# A nanobody against thiamine-binding protein domain-containing protein

The target is thiamine-binding protein domain-containing protein.

Target sequence: MSENTAPNSAYAREIHVTLACPQPQVSVEKGKVIKGPTPDAERILAAVQGPIIEGIQARFGHQTGVSVSMGRRAEVKTVGKFKEKAGEVQEAVSEILEATFSDLDLD

Starting nanobody, numbered sequentially along the chain: EVQLVESGGGTVQPGGSLRLSCEVSGTSIIILAMGWDRQAPGKQRELVATIHIGGKIEYADSVKGRFAISRDKDKNTVYLEMNNLKPEDTAVYYCDVLVFLIKLMELAQSWGQGTQVTVSS

A model of the two together, with the target as the first chain:
């Protein structure tokens, strides 16, 4: 069965990580929509993006392109050929995320 | 799931001081930011102070120089020392944490029940 995706020309293979970000709480006061506080997702992404990319590339090689973004649903997507099965890639990425965020929590 | 335990509110005269604390716990979470918001009657909830992962601290302009945020790394507890309190600081203060839920790969924000701070002459 052939691959359904191809890597972009800059990388032999790619891993794309989407982190889920909650929507702001919403209420109505005197007929006016009031939005509650929201997570500063862009600041968090800026702080963790580099360490996550480095961790994934250390595990899978520097010829692996990596992207990290925020979205409505969490996802680990692969492009190109991996010797690992999709579930093994997802598990490895989860371990890298936990390690990366845990190191940041420790300062 | 995140649990927050707030303490330290109360009533003081103008110029007085209070210390708020918030202890954060939960399983499979990583704390990315901790701090306080406040809401005065008839006003929108506003950021007061935040300490981010990596150590960056932010304050609202109205409290800068009077309030100090800090954390105890061993207890996952954040403190707000409020000095030179003014009537304008009267509000309900909410502990506000941002966590990464490891198993869901999800950012989540959680607030405490709030504690009243009243500054009256």
């Amino acid at each position: 069965m052939s691959e359904n995706t191809a890597p972009n020309s800059a990388y032999a293979r790619e891993i794309h990580v989407t982190l889920a970000c909650p929507q702001p709480q919403v209420s109505v006061e005197k007929g006016k929509v009031i939005k509650g506080p929201t997570p500063d997702a862009e600041r968090i992404l800026a702080a963790v993006q580099g360490p996550i990319i480095e961790g994934i590339q250390a595990r899978f090689g520097h010829q692996t392109g990596v992207s990290v973004s925020m979205g409505r649903r969490a996802e680990v997507k692969t492009v190109g050929k991996f010797k690992e099965k999709a579930g093994e890639v997802q598990e490895a990425v989860s371990e890298i995320l936990e390690a990366t965020f845990s190191d940041l929590d420790l300062d | 799931e995140v649990q927050l335990v707030e303490s330290g509110g109360g009533t003081v005269q103008p110029g007085g001081s209070l210390r708020l604390s918030c202890e954060v716990s939960g399983t499979s979470i990583i704390i990315l930011a901790m701090g306080w918001d406040r809401q005065a009657p008839g006003k929108q909830r506003e950021l007061v102070a935040t300490i981010h992962i990596g150590g960056k601290i932010e304050y609202a302009d109205s409290v800068k120089g009077r309030f100090a945020i800090s954390r105890d790394k061993d207890k996952n507890t954040v403190y707000l020392e409020m000095n030179n309190l003014k009537p304008e600081d009267t509000a309900v203060y909410y502990c506000d944490v941002l966590v990464f839920l490891i198993k869901l790969m999800e950012l989540a924000q959680s607030w405490g029940q709030g504690t009243q701070v009243t500054v009256s002459s």

All structures and outcomes here are computed rather than measured, so every statement about binding is a prediction from a modeled interface.

## CDR3 and its flanks

What happens when the binder's CDR3 takes E106M and Q109R? The design outperforms the start in silico and becomes the incumbent. Met106 keeps the glutamate's contact with target Ala20 and also reaches Pro22, a nonpolar patch that plausibly suits methionine. Where Gln109 lay against target Pro39, Arg109 forms a salt bridge with target Asp40. Either change could supply the gain.

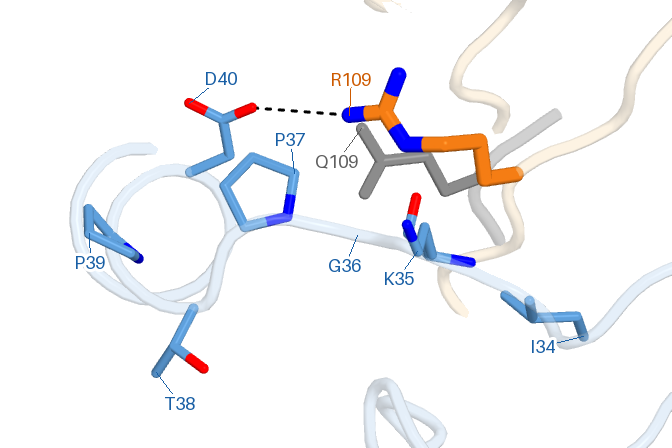
Q109R beside target Pro37, Pro39 and Asp40, with the old side chain gray, the new one orange and target residues blue. In every panel, a dashed line is a polar contact in that particular model; the text follows the consensus of the predictions, so the two can differ.

How does the same loop respond to I102F and M105Q? Predicted binding is far weaker, and the incumbent stays. Its Ile102 rests on target Glu98, while its Met105 sits among target Leu19, Ala74, Val76 and Leu97 and hydrogen-bonds to Ala20, backbone to backbone. A polar amide may suit that greasy pocket poorly, but the variant yields no reliable structure to check.

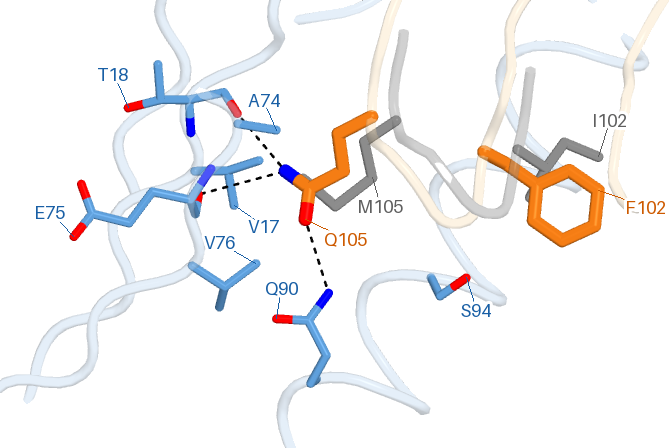
M105Q and I102F, with target Ala74, Val76 and Ser94.

## CDR2 alongside CDR3

What about adding aromatic rings, with G55F in CDR2 and L98Y in CDR3? The pair underperforms in silico and is dropped. Binder Gly55 only grazed target Asp107, and Phe55 now leans on it. Tyr98 settles against target Ala41 and Ile44, where leucine brushed Asp40 and Ile44. However, binder Phe100 loses target Leu19, so the added bulk may disturb packing nearby.

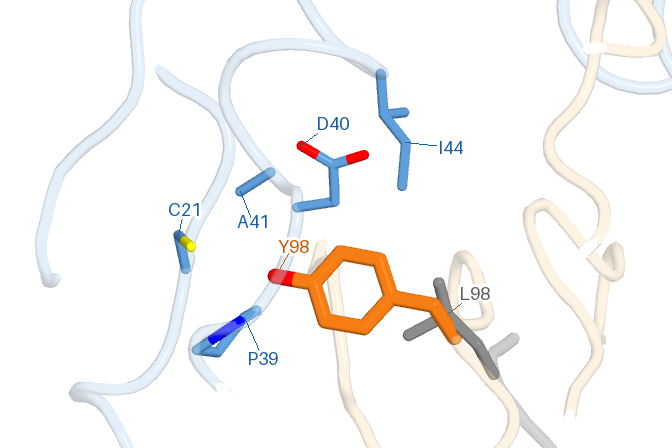
L98Y beside target Asp40, Ala41 and Ile44.

Where do I51F and G54D, both in CDR2, leave the design? It is predicted to bind more weakly, so neither is kept. Both original residues skimmed the target's C-terminal tail. Phe51 finds no lasting partner, while Asp54 forms a salt bridge with target Arg43, and binder Arg71 forms another with target Asp107. Meanwhile binder Leu32 loses target Ile44, and binder Ile53 loses target Leu106. New charge pairs evidently do not guarantee a net gain.

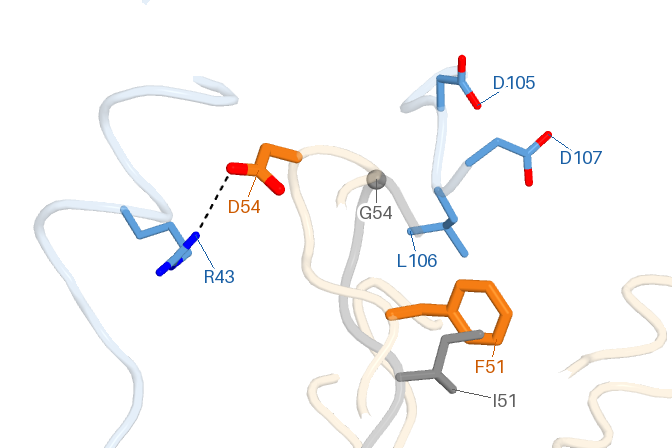
G54D and I51F, with target Arg43, Asp105, Leu106 and Asp107.

And if two isoleucines are replaced, through I53Q in CDR2 and V102's smaller side chain in CDR3 (I102V)? This design is predicted to bind more tightly and takes over as the incumbent. Ile53 lay against target Leu104 and Leu106, whereas Gln53 hydrogen-bonds to the backbone of target Phe101 and Leu104. A target helix ends here, and its exposed backbone may welcome an amide. Val102 still touches target Glu98. The binder also shifts, bringing its Lys56 onto target Asp107 and its Trp111 onto target Pro37, while its Leu32 leaves target Ile44. Neither change can claim the credit alone.

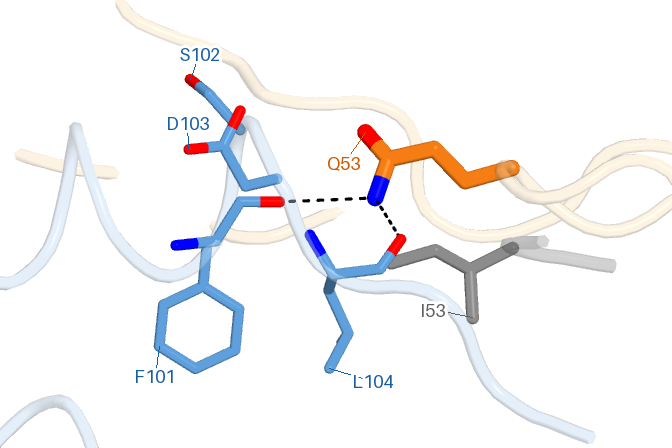
I53Q with target Phe101 through Leu104, the old binder laid onto the new pose.

What comes of G54W in CDR2 together with L107Y in CDR3? They underperform by a wide margin in silico and are discarded. In the incumbent, Gly54 lies just within reach of target Leu104 and Asp105, while Leu107 nestles against target Ile44 and Met70 and pairs its backbone with Ala20. Either larger residue might crowd its site, but the new complex cannot be modeled with confidence.

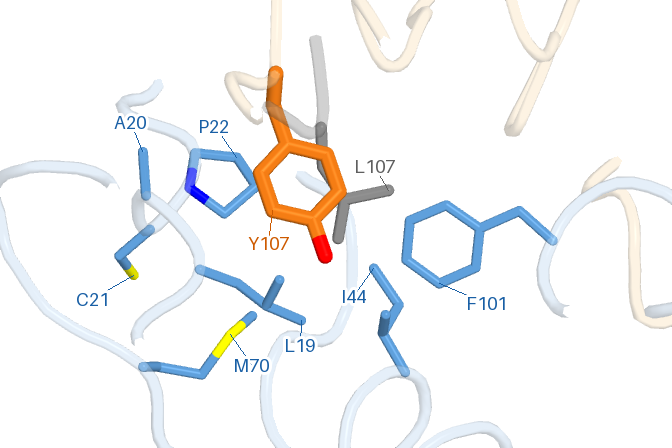
L107Y among target Ala20, Ile44, Met70 and Phe101.

## Around target Phe101 and Pro39

How much does the single CDR3 change F100L matter? It makes predicted binding far weaker, and the incumbent holds. Phe100 spans target Leu19, Leu97 and Phe101, but leucine retains only Phe101, and the binder moves on the target. Since both side chains are hydrophobic, the ring's reach or flat shape is probably what counts.

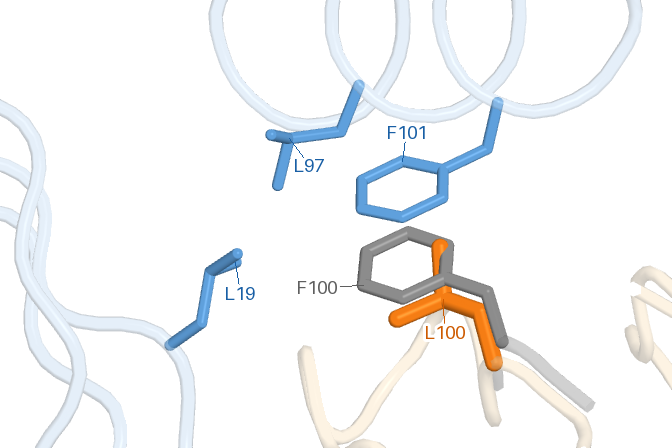
F100L facing target Leu19, Leu97 and Phe101.

What if CDR3 instead receives F100Y, along with R109L? The result is about level in silico, leaving the incumbent in place. Tyr100, like leucine, keeps target Phe101 and loses Leu19 and Leu97. Binder Arg109 by now only brushes target Pro37 and Pro39, whereas Leu109 lies along Pro37, Thr38 and Pro39. That packing may offset a cost at binder position 100, or an aromatic ring may simply be better tolerated there than leucine.

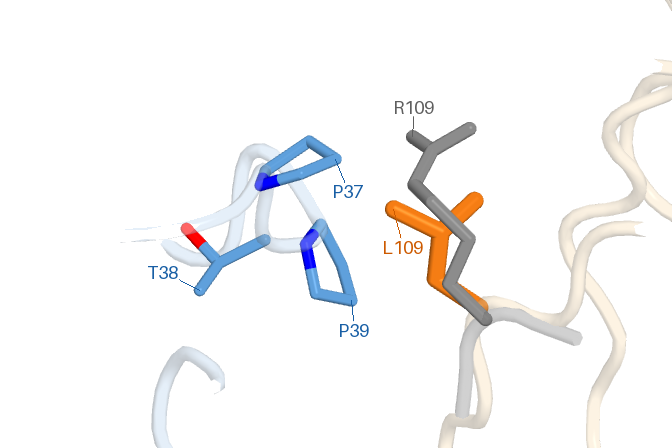
R109L alongside target Pro37, Thr38 and Pro39.

How do two tryptophans fare, L32W in CDR1 and L107W in CDR3? They are predicted to bind far more weakly and are not carried forward. The incumbent's Leu32 touches target Phe101, and its Leu107 fits against target Ile44 and Met70 while bonding to the Ala20 backbone. No dependable arrangement emerges for the variant, so overfilling of these spaces is only an inference.

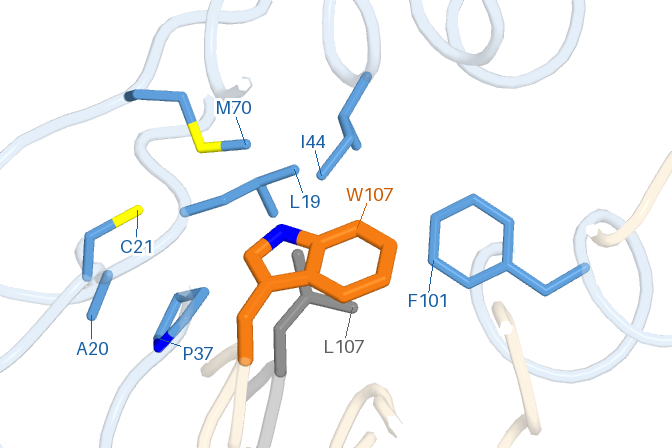
L107W with target Ala20, Ile44, Met70 and Phe101.

## The target's tail and neighboring helix

What does H52K do in CDR2? It outperforms the incumbent in silico and is carried forward. Histidine had no consistent partner, while lysine reaches target Leu106, plausibly with the hydrocarbon part of its long side chain. Elsewhere, binder Leu107 gains target Pro39 and binder Arg109 hydrogen-bonds to the backbone of target Thr38, though binder Lys56 lets go of target Asp107. The gains apparently outweigh both that loss and the nearness of the new positive charge to target Arg43.

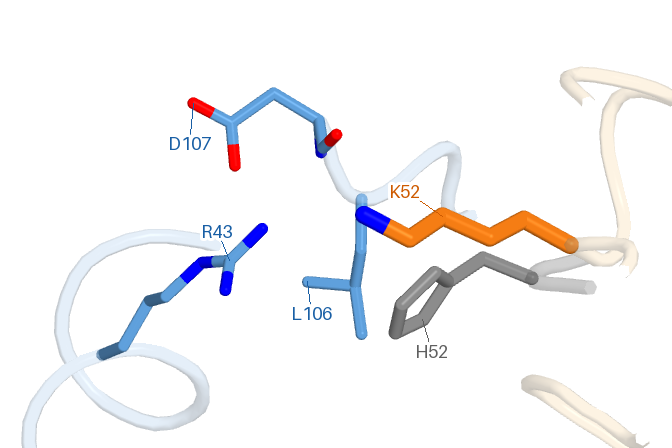
H52K near target Arg43, Leu106 and Asp107.

What is the effect of L32F alone in CDR1? Predicted binding falls sharply, so leucine stays. Leu32 contacts target Phe101 and Leu104, and phenylalanine keeps Leu104 but trades Phe101 for Ile44. Binder Gln53 also loses its hydrogen bonds to the target backbone, and binder Leu107 loses target Pro39. The ring seems to make room for itself at its neighbors' expense.

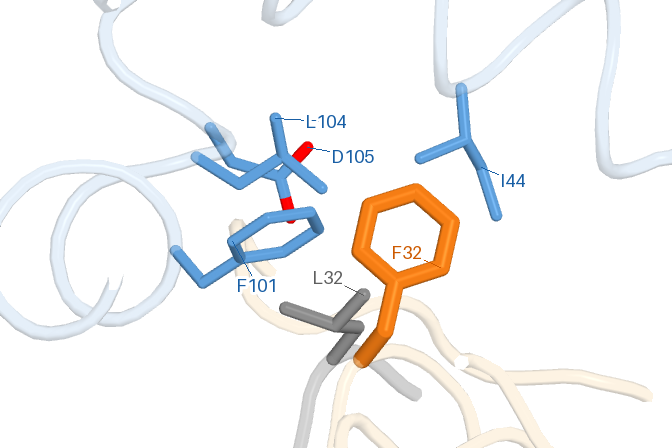
L32F amid target Ile44, Phe101 and Leu104.

Suppose F100L returns, paired in CDR3 with M106A: what then? The design underperforms heavily in silico and is set aside. Leu100 again holds target Phe101 without reaching Leu19 or Leu97, and Ala106 keeps target Ala20 but gives up Pro22. Binder Gln53 gains contacts, while binder Leu32, Leu98 and Leu107 each lose some packing. Because F100L was so costly alone, this round says little about the alanine.

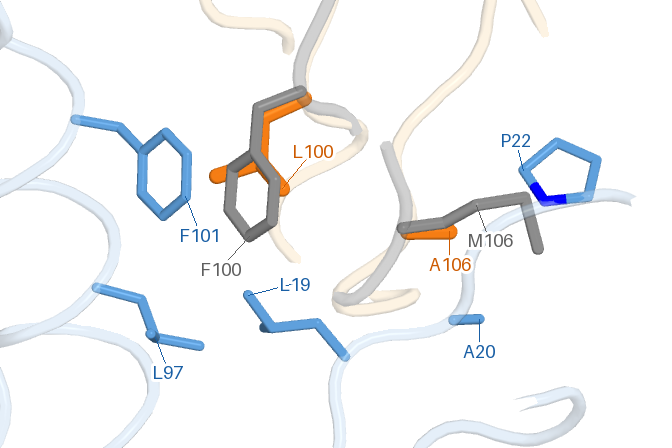
F100L and M106A, with target Leu19, Ala20, Pro22, Leu97 and Phe101.

What follows from L32Y in CDR1 with A108V in CDR3? Binding is predicted to be much weaker, and both are dropped. The incumbent's Leu32 sits against target Phe101 and Leu104, while its Ala108 scarcely meets target Pro39. The variant's placement is too uncertain to read. The outcome fits a dislike of rings at binder position 32, although valine may contribute.

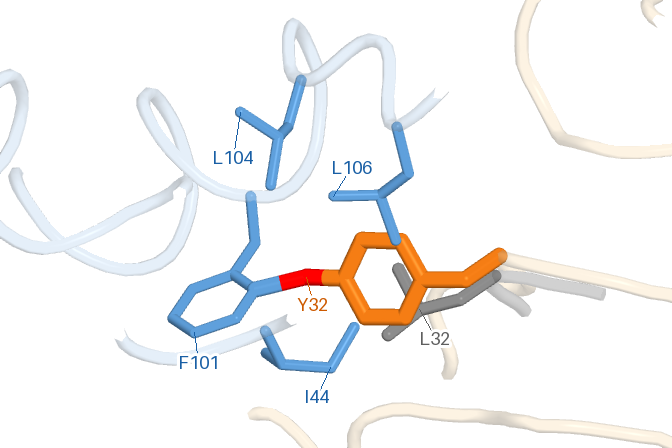
L32Y beside target Ile44, Phe101, Leu104 and Leu106.

## CDR3 along the target's strand and loop

How do the adjacent changes M105D and M106H perform? In silico they fall far below the incumbent, which remains. Asp105 hydrogen-bonds to target Ser94 and still touches Leu97, but gives up methionine's contacts with Leu19, Ala74 and Val76 and the backbone bond to Ala20. His106 keeps target Ala20 without Pro22, and binder Phe100 loses target Leu19. As with glutamine earlier, a polar group in the methionine's hydrophobic pocket is a likely cost.

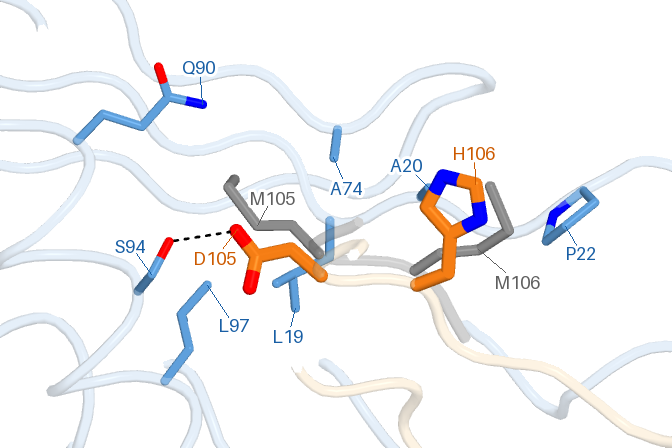
M105D and M106H, with target Leu19, Ala20, Pro22, Ser94 and Leu97.

What of I30L in CDR1 combined with L107N in CDR3? Far weaker predicted binding rules the pair out. Binder Ile30 had rested on target Glu98, Phe101 and Ser102, and binder Leu107 on target Pro39, Ile44, Met70 and Phe101. Asparagine is close to leucine in size, so its polarity is a reasonable suspect, but there is no trustworthy model of the new contacts.

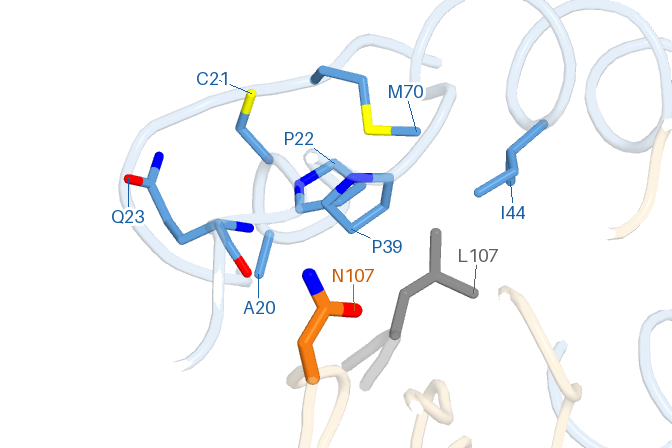
L107N among target Ala20, Pro39, Ile44 and Met70.

How does restoring isoleucine with V102I work alongside L107F? The combination underperforms in silico and is not kept. Binder residue 102 touches target Glu98 either way. Phe107 preserves the backbone bond to target Ala20 and the packing with Ile44, Met70 and Phe101, exchanging Pro39 for Leu19. Farther off, despite some new CDR2 packing, binder Ile30 loses target Glu98, and target Leu104 loses its contact with binder Leu32 and its hydrogen bond with binder Gln53. The ring may fit locally while unsettling the other loops.

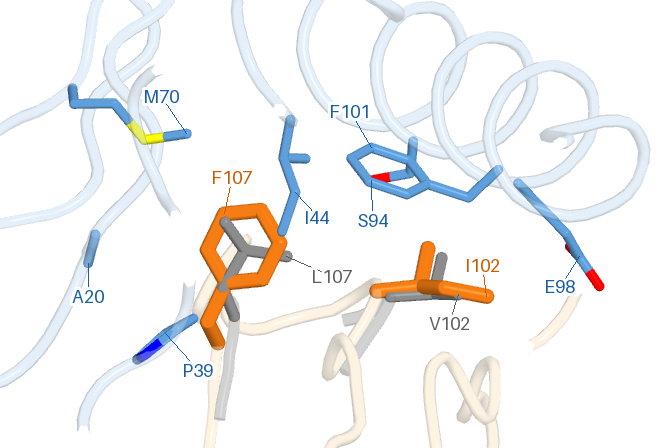
L107F and V102I, with target Ile44, Met70, Glu98 and Phe101.

What happens when K52G in CDR2 and R109E in CDR3 replace two positive residues? The design is predicted to bind more weakly, and the incumbent stands. Glycine removes the like-charge approach to target Arg43, but also the packing against target Leu106. Glu109 merely skirts target Lys35, Thr38 and Gln25, where arginine lay along Pro37 to Pro39 and bonded to the Thr38 backbone. Lost contact at either site could explain the decline.

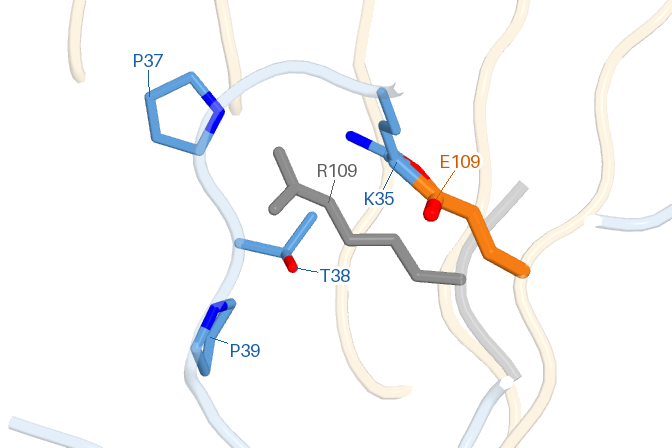
R109E beside target Lys35, Pro37, Thr38 and Pro39.

## The whole interface

The best design carries H52K, I53Q, I102V, E106M and Q109R. It is predicted to bind far more tightly than the start, and its interface is modeled with confidence.

Final sequence: EVQLVESGGGTVQPGGSLRLSCEVSGTSIIILAMGWDRQAPGKQRELVATIKQGGKIEYADSVKGRFAISRDKDKNTVYLEMNNLKPEDTAVYYCDVLVFLVKLMMLARSWGQGTQVTVSS

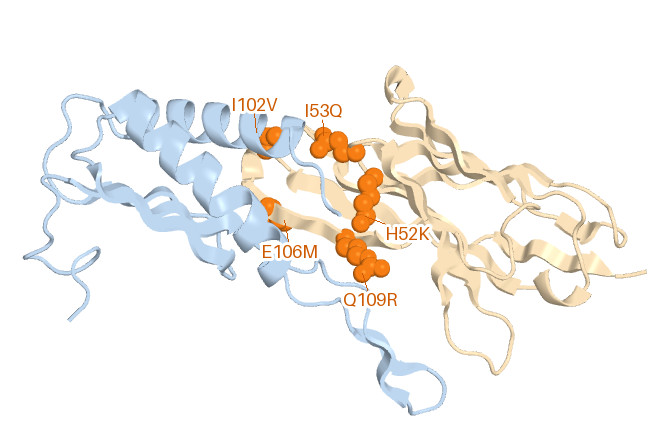
The final complex, with the target pale blue, the binder pale orange and side chains that differ from the start as orange spheres.

So what does this target want from a binder? The predictions favor a hydrophobic CDR3 core. Phe100 bridges target Leu19, Leu97 and Phe101, Met105 fills the pocket by target Ala74 and Val76, and Leu107 lies against target Ile44 and Met70. The backbones of Met105 and Leu107 also pair with target Ala20. In CDR1, aliphatic Ile30 and Leu32 cover target Phe101. Single changes support Phe100 and Leu32 directly, while the case for the others rests on paired changes.

Around that core, the predictions favor a long lysine at binder position 52, reaching target Leu106. They also favor, as pairs, Gln53 with Val102 along the target helix and its end, and Met106 with Arg109 against the target's proline-bearing loops. Leucine may be an alternative at binder position 109.

The predictions argue against aromatic rings at binder position 32 and leucine at 100 and, less directly, against polar residues at 105, aromatic or polar residues at 107, and glutamate at 109. They tend to favor a new contact at the rim when the core packing and backbone hydrogen bonds survive it.